User: The target is an HTH luxR-type domain-containing protein from Poribacteria bacterium.

Target sequence: MPKRVSAKQLLTACRMSFDGKSNREIANALDFSETTVSNWRKLDIWQEFEAELIDAYKQKVLNLESVTPS

Starting nanobody, numbered sequentially: QVQLVETGGGLVQAGGSLRLSCVASGGTFSPFSMGWFRQAPGKERDFVAGIGFISGRTYYQDSVKGRFTISRDNAKNTVYLQMNSLKPEDTAVYYCKAKVLNDYSPDYLTEVWGRGTLVTVSS

This is the structural model for those sequences.
């Protein structure tokens, strides 16, 4: 069976990781190996999406204020 | 296949304002981020402003901060660039760019560029 992860699956995996799921939990949910999931973390799409999730979480927690761009 | 179309360019006096629009059309549009770049004659294409679709965070080149504002229409695949207090050095072709999801790309992202819209700021 060709194991080709999709962009949607990568985003799902990244969101699960951000929510505290382990590589094992992610691998089981998406039917991949833990090693494969670990390697996804090196992809640009993973790192960029993770940065966006962090930024969104910070804004939610810190009660985002309106500011003039500097 | 996705296409980006910029509108709103034209000739304007220094100190004036313009609003650029970028509308995505065609195919399934799965944007990760969108932004604006500009290219003046004889120069490389430079970043102007960007917006992340998840966080909503906006980013600006230092030379346009406080004068330009990027925004998006939550109901549409559209971004805007409001340009105030325009200066002759803002004269350039302005390009819209999107990073979109692509299962067939090695890094699962593909850049899509618009054809550009000319902004001329006269003194």
């Amino acid at each position: 069976m060709p194991k080709r992860v999709s962009a949607k699956q990568l985003l799902t995996a990244c969101r699960m990781s951000f929510d505290g799921k382990s590589n094992r939990e992610i691998a089981n949910a998406l039917d991949f190996s833990e090693t494969t999931v670990s390697n996804w973390r090196k992809l640009d799409i993973w790192q960029e999406f993770e940065a966006e999730l962090i930024d969104a979480y910070k804004q939610k927690v810190l009660n985002l204020e309106s500011v003039t761009p500097s | 296949q996705v296409q980006l179309v910029e509108t709103g360019g034209g000739l304007v006096q220094a100190g004036g304002s313009l609003r650029l629009s970028c509308v995505a059309s065609g195919g399934t549009f799965s944007p990760f981020s969108m932004g604006w770049f500009r290219q003046a004659p004889g120069k490389e294409r430079d970043f102007v402003a960007g917006i992340g679709f998840i966080s909503g965070r906006t980013y600006y080149q230092d030379s346009v901060k406080g004068r330009f504002t990027i925004s998006r229409d939550n109901a549409k695949n559209t971004v805007y660039l409001q340009m105030n207090s325009l200066k002759p050095e803002d004269t350039a072709v302005y390009y819209c760019k999107a990073k979109v999801l692509n299962d067939y790309s090695p890094d699962y992202l593909t850049e899509v560029w618009g054809r550009g819209t000319l902004v001329t700021v006269s003194s």

Advisor: All structures and outcomes here are computed, so rankings reflect predicted interfaces rather than measured affinities.

User: What happens when the nanobody's CDR3 takes the substitution aspartate 103 to leucine?

Advisor: Asp103 rests against target Ser6 and hydrogen-bonds to the backbone of target Ala7. The substitution is predicted to be strongly deleterious, leaving no reliable binding pose. Leucine's side chain cannot hydrogen-bond, which probably matters beside an exposed backbone.

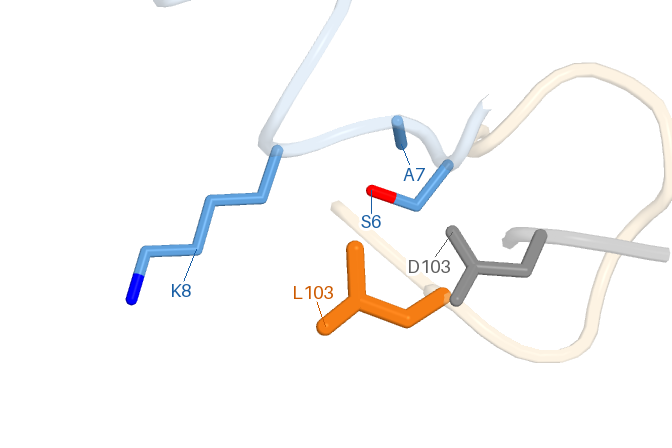
Aspartate 103 to leucine, overlaid on the incumbent's pose near target Ser6 and Ala7, with the old side chain gray, the new orange and target residues blue. Only one of the repeated predictions is pictured each time, with dashes for its possible hydrogen bonds; the text follows the consensus of the predictions, so the two can differ.

User: What about phenylalanine 32 to tyrosine, lysine 99 to leucine and aspartate 107 to glutamate?

Advisor: Phe32, in CDR1, lies against target Glu48 and Phe49. In CDR3, Lys99 forms a salt bridge with target Glu48, and Asp107 sits near the like-charged target Asp44. The variant ranks far below the incumbent, the best design so far, and cannot be placed confidently. Losing the salt bridge is one possible cause.

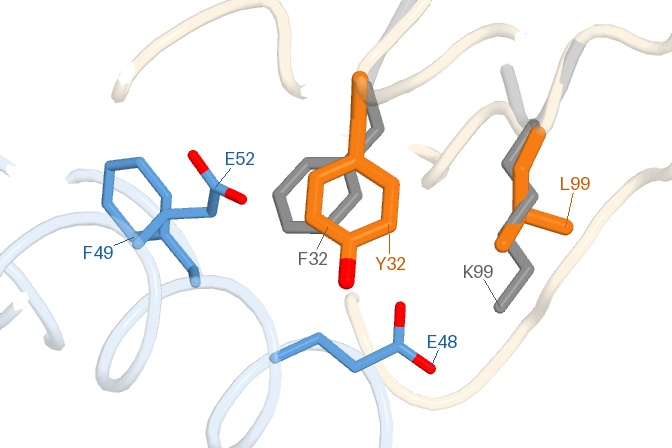
Phenylalanine 32 to tyrosine and lysine 99 to leucine, overlaid near target Glu48 and Phe49.

User: And leucine 101 to arginine?

Advisor: Leu101, in CDR3, contacts target Ala7 and Leu11. Predicted binding is much weaker, with no dependable pose. This greasy helical surface probably accommodates a long, charged side chain poorly.

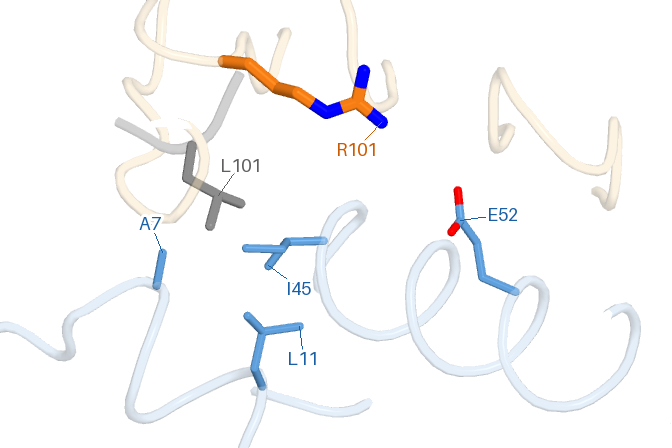
Leucine 101 to arginine, with target Ala7 and Leu11.

User: How about arginine 57 to threonine, tyrosine 108 to arginine and leucine 109 to glutamate?

Advisor: Arg57, in CDR2, pairs with target Asp55. In CDR3, Tyr108 covers target Val5, Ser6, Ala7, Leu10 and Ile45 and hydrogen-bonds to the Val5 backbone, while Leu109 meets the same Ile45. This step underperforms heavily in silico, and the pose is uncertain. Removing a salt bridge or putting charges on a nonpolar patch could each be responsible.

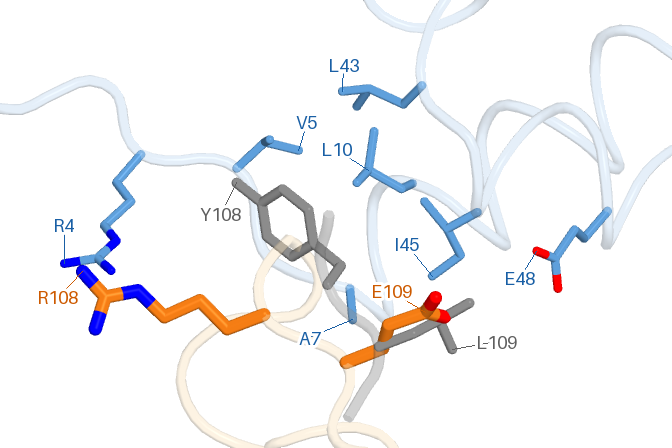
Tyrosine 108 to arginine and leucine 109 to glutamate, overlaid near target Val5, Leu10 and Ile45.

User: What of phenylalanine 32 to valine, aspartate 107 to glycine and tyrosine 108 to histidine?

Advisor: Phe32 lies on target Glu48 and Phe49, Asp107 neighbors target Asp44, and Tyr108 spans target Val5 through Ala7, Leu10 and Ile45. The combination ranks far lower and yields no convincing complex. Both aromatic residues shrink, which may cost more than relieving the charge repulsion gains.

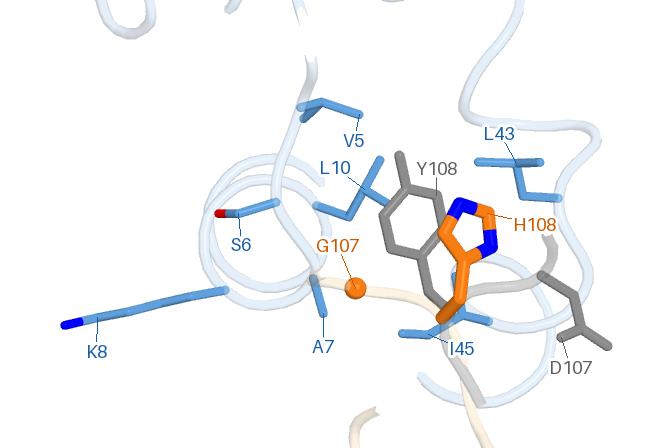
Tyrosine 108 to histidine and aspartate 107 to glycine, overlaid near target Val5, Leu10 and Ile45.

User: Does tyrosine 104 to phenylalanine change anything?

Advisor: Tyr104, in CDR3, has no consistent contact with the target. The substitution is predicted to be neutral, and the incumbent stays. Phe104 only grazes target Arg4, so the missing hydroxyl seems unimportant.

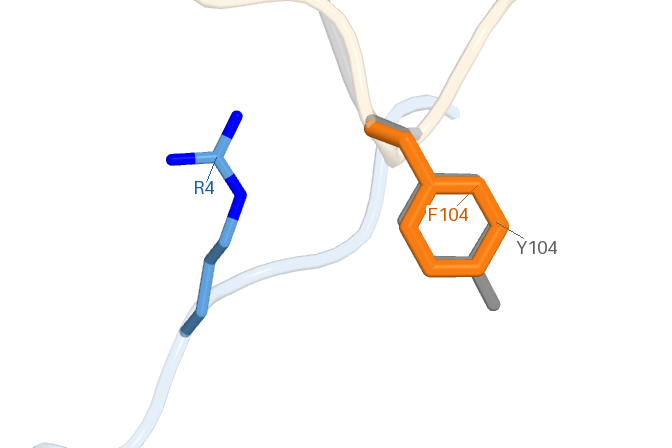
Tyrosine 104 to phenylalanine, with target Arg4.

User: What about proline 106 to glutamate, aspartate 107 to arginine and tyrosine 108 to leucine?

Advisor: Pro106 makes no lasting target contact, Asp107 lies near target Asp44, and Tyr108 bonds to the backbone of target Val5. Predicted binding is far weaker, and no pose is trustworthy. Leucine lacks tyrosine's ring and hydroxyl, and replacing proline may loosen CDR3, but the effects cannot be separated.

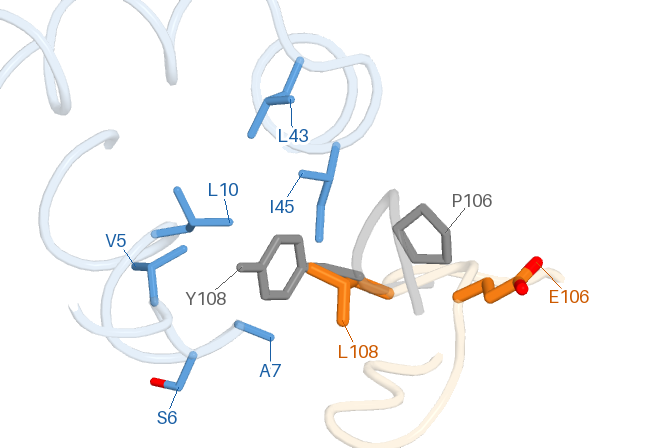
Tyrosine 108 to leucine and proline 106 to glutamate, with target Val5, Leu10 and Ile45.

User: And leucine 101 to valine, proline 106 to tyrosine and tyrosine 108 to histidine?

Advisor: Leu101 touches target Ala7 and Leu11, Pro106 has no steady partner, and Tyr108 covers the patch around target Leu10. The set is predicted to be highly deleterious, with the binding mode unresolved. Shorter side chains at 101 and 108 may leave that nonpolar surface poorly covered.

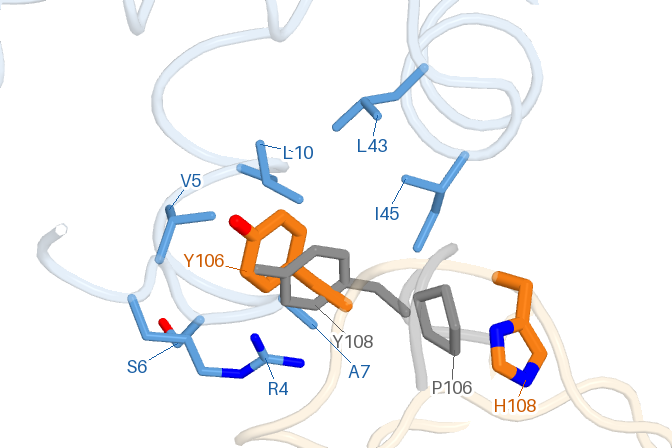
Tyrosine 108 to histidine and proline 106 to tyrosine, with target Val5, Ala7 and Leu10.

User: How do glycine 52 to arginine, valine 100 to isoleucine and aspartate 107 to serine fare?

Advisor: The nanobody's Gly52, in CDR2, just brushes the target's Glu52. Val100, in CDR3, has no regular contact, and Asp107 is close to target Asp44. This step outperforms the incumbent in silico, and all three substitutions carry forward. Arg52 lies against target Glu52, Ile100 still has no steady partner, and Ser107 lightly touches target Ile45. Adding a positive charge and removing a negative one plausibly suits this acidic face, though neither is tested alone.

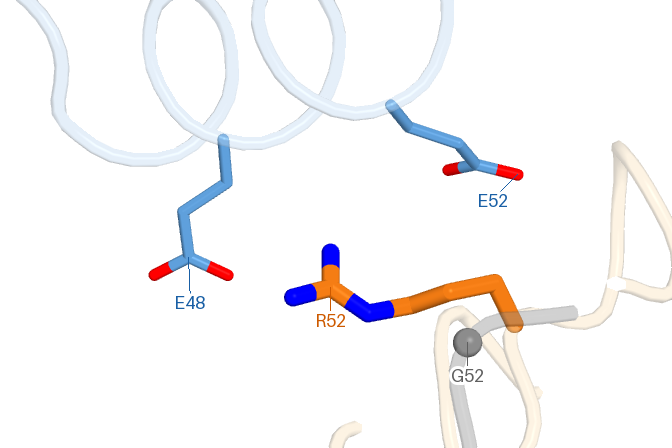
Glycine 52 to arginine, with target Glu48 and Glu52.

User: From there, what about leucine 101 to isoleucine, tyrosine 108 to lysine and leucine 109 to isoleucine?

Advisor: Leu101 contacts target Ala7 and Leu11, and Leu109 contacts target Ile45. Tyr108 keeps its earlier partners and now also reaches target Arg4. The variant ranks far below the new incumbent, without a credible pose. Lysine is the most drastic chemical change, but the isoleucines' different branching could also disturb the fit.

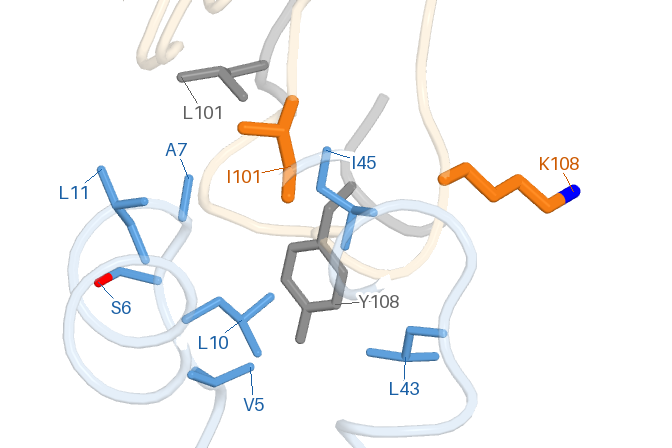
Tyrosine 108 to lysine and leucine 101 to isoleucine, with target Ala7, Leu10 and Leu11.

User: What about phenylalanine 32 to tyrosine, lysine 99 to histidine and aspartate 103 to isoleucine?

Advisor: Phe32 sits on target Glu48 and Phe49, and Lys99 pairs with that glutamate. Asp103 touches target Ser6 and hydrogen-bonds with target Arg4 and Ala7. Predicted binding is much weaker, and the nanobody's placement is unclear. A nonpolar residue at 103 may hurt as leucine did, and mostly uncharged histidine is a poor stand-in for lysine.

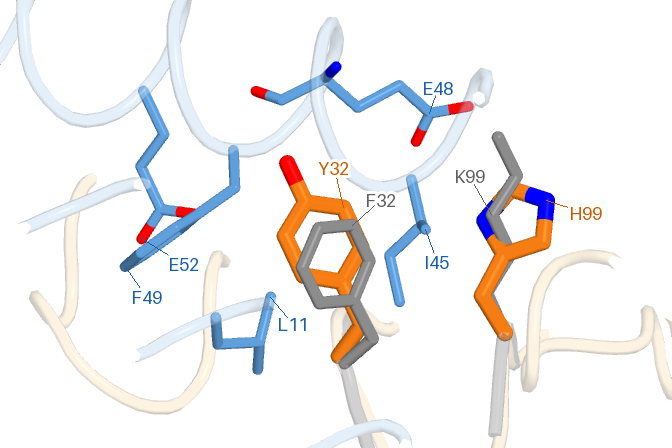
Phenylalanine 32 to tyrosine and lysine 99 to histidine, overlaid near target Glu48 and Phe49.

User: And arginine 52 to isoleucine, aspartate 103 to glutamate and tyrosine 108 to valine?

Advisor: Arg52 contacts target Glu52, while Asp103 and Tyr108 engage the stretch from target Arg4 to Ala7. The step underperforms by a wide margin in silico and gives no reliable pose. Glutamate keeps the charge but may be too long, while the other substitutions remove a positive charge and a broad ring. Any could contribute.

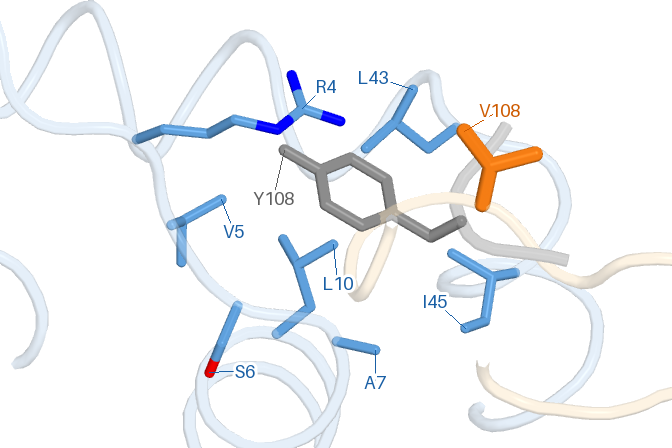
Tyrosine 108 to valine, overlaid near target Val5, Leu10 and Ile45.

User: What does serine 107 to leucine do?

Advisor: Ser107 only skims target Ile45. The substitution is predicted to be strongly deleterious. Leu107 reaches target Leu43 and the pose shifts, bringing Leu101 onto target Ile45 and Pro106 onto target Val5 and Ala7. However, Arg57 loses its salt bridge to target Asp55, and Ser105 and Tyr108 lose target Arg4. The extra bulk seems to gain local contact by displacing the nanobody.

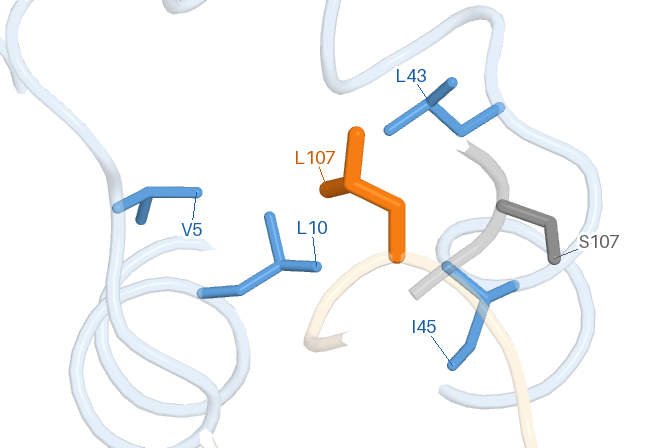
Serine 107 to leucine, with target Leu43 and Ile45.

User: How about isoleucine 54 to valine, tyrosine 108 to tryptophan and leucine 109 to lysine?

Advisor: Ile54, in CDR2, rests on target Phe49. Tyr108 hydrogen-bonds to the backbone of target Val5, and Leu109 touches target Ile45. Together the substitutions rank far lower. Val54 meets target Glu52 instead of Phe49. Trp108 covers much the same patch but loses the hydrogen bond, and both it and Ser105 lose target Arg4. Lys109 stays on Ile45 and gains a salt bridge to target Glu48, apparently too little compensation.

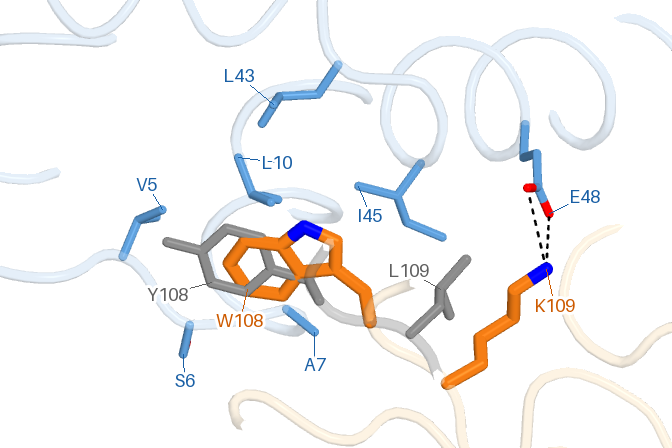
Tyrosine 108 to tryptophan and leucine 109 to lysine, with target Val5, Ile45 and Glu48.

User: And tyrosine 108 to lysine by itself?

Advisor: Tyr108 lies across target Arg4 through Ala7, Leu10 and Ile45, with its bond to the Val5 backbone. Predicted binding is far weaker, and no dependable pose emerges. This substitution is therefore damaging even without the isoleucines that accompanied it earlier. A flexible, charged chain probably cannot replace a ring that combines broad packing with a well-placed hydroxyl.

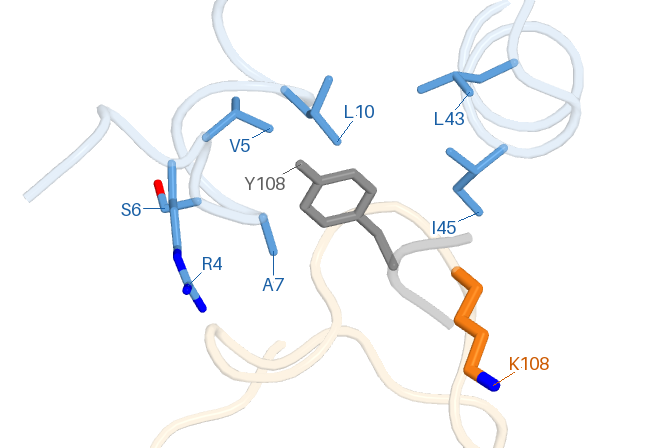
Tyrosine 108 to lysine, with target Val5, Leu10 and Ile45.

User: What about serine 55 to isoleucine, arginine 57 to phenylalanine and serine 107 to phenylalanine?

Advisor: The nanobody's Ser55, in CDR2, hydrogen-bonds to target Glu52. Arg57 pairs with target Asp55 and touches target Gln59, while Ser107 grazes target Ile45. The variant ranks much lower, with no convincing complex. Hydrophobic side chains probably serve those acidic partners poorly, and bulk at 107 may add to the cost.

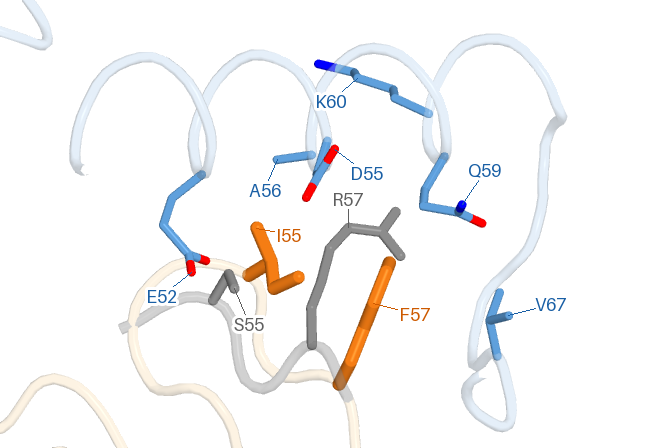
Serine 55 to isoleucine and arginine 57 to phenylalanine, with target Glu52, Asp55 and Gln59.

User: What happens with leucine 109 to phenylalanine?

Advisor: Leu109 contacts target Ile45. The substitution is predicted to be beneficial and joins the incumbent. Phe109 keeps that contact and extends to target Glu48. The broader ring probably covers more of this helix while staying nonpolar against the isoleucine.

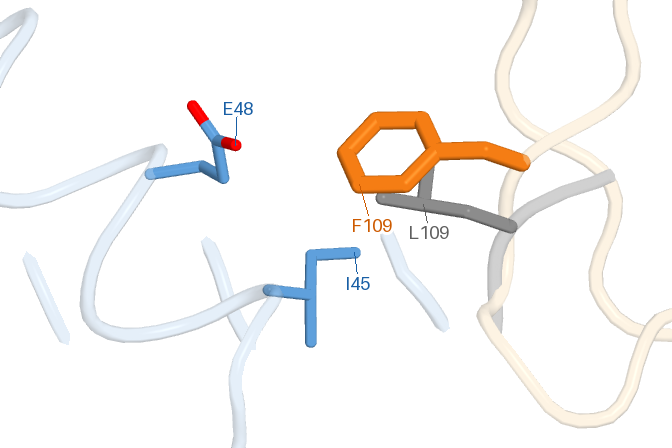
Leucine 109 to phenylalanine, with target Ile45 and Glu48.

User: And phenylalanine 32 to isoleucine, arginine 57 to valine and tyrosine 104 to aspartate?

Advisor: Phe32 now lies against target Glu48, Phe49 and Glu52. Arg57 pairs with target Asp55, and Tyr104 brushes target Arg4. This step underperforms badly in silico. Ile32 only skims the ring's former partners, Val57 touches Asp55 without a salt bridge, and Asp104 has no steady contact. Ile54 gains a backbone hydrogen bond to target Glu52, but Phe109 loses both its partners. Looser packing and the missing charge pair are likely contributors.

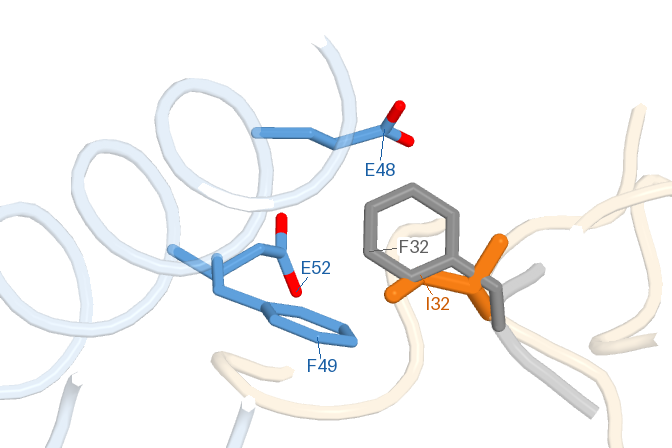
Phenylalanine 32 to isoleucine, with target Glu48, Phe49 and Glu52.

User: What about serine 107 to tyrosine?

Advisor: Ser107 still has only a light contact with target Ile45. Tyrosine ranks far lower. It reaches target Val5 and Leu43, and Pro106 also meets Val5, but Lys99 loses its salt bridge to target Glu48, and Ser105 and Tyr108 lose target Arg4. As with leucine, a large residue here seems to disrupt more valuable contacts.

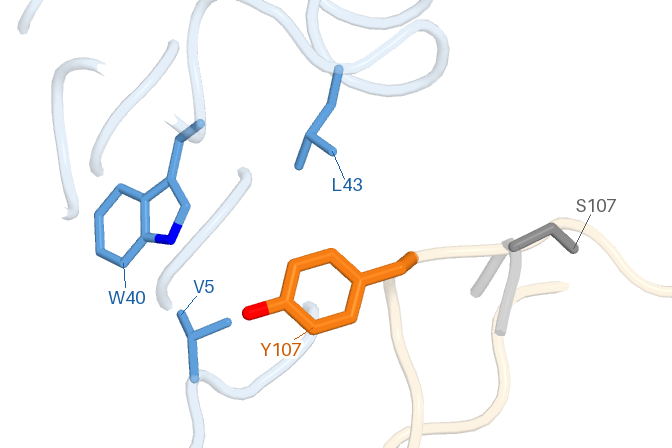
Serine 107 to tyrosine, with target Val5, Trp40 and Leu43.

User: Which design ranks highest overall?

Advisor: It combines glycine 52 to arginine, valine 100 to isoleucine, aspartate 107 to serine and leucine 109 to phenylalanine. It ranks far above the start, with a confidently predicted interface in which Arg52 forms a salt bridge to target Glu52.

Its sequence is: QVQLVETGGGLVQAGGSLRLSCVASGGTFSPFSMGWFRQAPGKERDFVAGIRFISGRTYYQDSVKGRFTISRDNAKNTVYLQMNSLKPEDTAVYYCKAKILNDYSPSYFTEVWGRGTLVTVSS

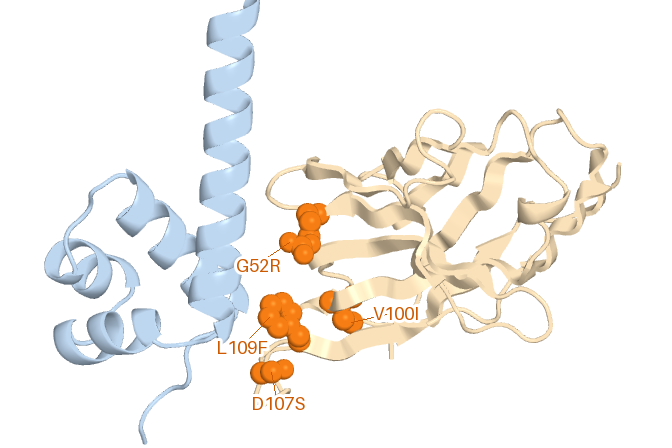
The final complex, with the target pale blue, the nanobody pale orange and side chains that differ from the start as orange spheres.

User: What does this target want from a binder?

Advisor: The predictions favor precise CDR3 contacts with the target's N-terminal stretch and nearby nonpolar surface. Tyr108 supplies a ring and a hydrogen bond to the Val5 backbone, while Asp103 and Ser105 add polar contacts. Nonpolar Leu101 suits target Ala7 and Phe49, and the larger Phe109 suits target Ile45 and Glu48.

Along the acidic helix, they favor positive or hydrogen-bonding partners: Lys99 for target Glu48, Arg52 and Ser55 for target Glu52, and Arg57 for target Asp55. Phe32 and Ile54 cover target Phe49. Support for these positions comes from modelled contacts and combined substitutions, so their individual importance is less certain.

The predictions favor a small, uncharged residue at 107 and tolerate phenylalanine at 104. They argue against bulk at 107, a positive charge at 101 or 108, a hydrophobic residue at 103, and any new contact that costs the existing hydrogen bonds and salt bridges.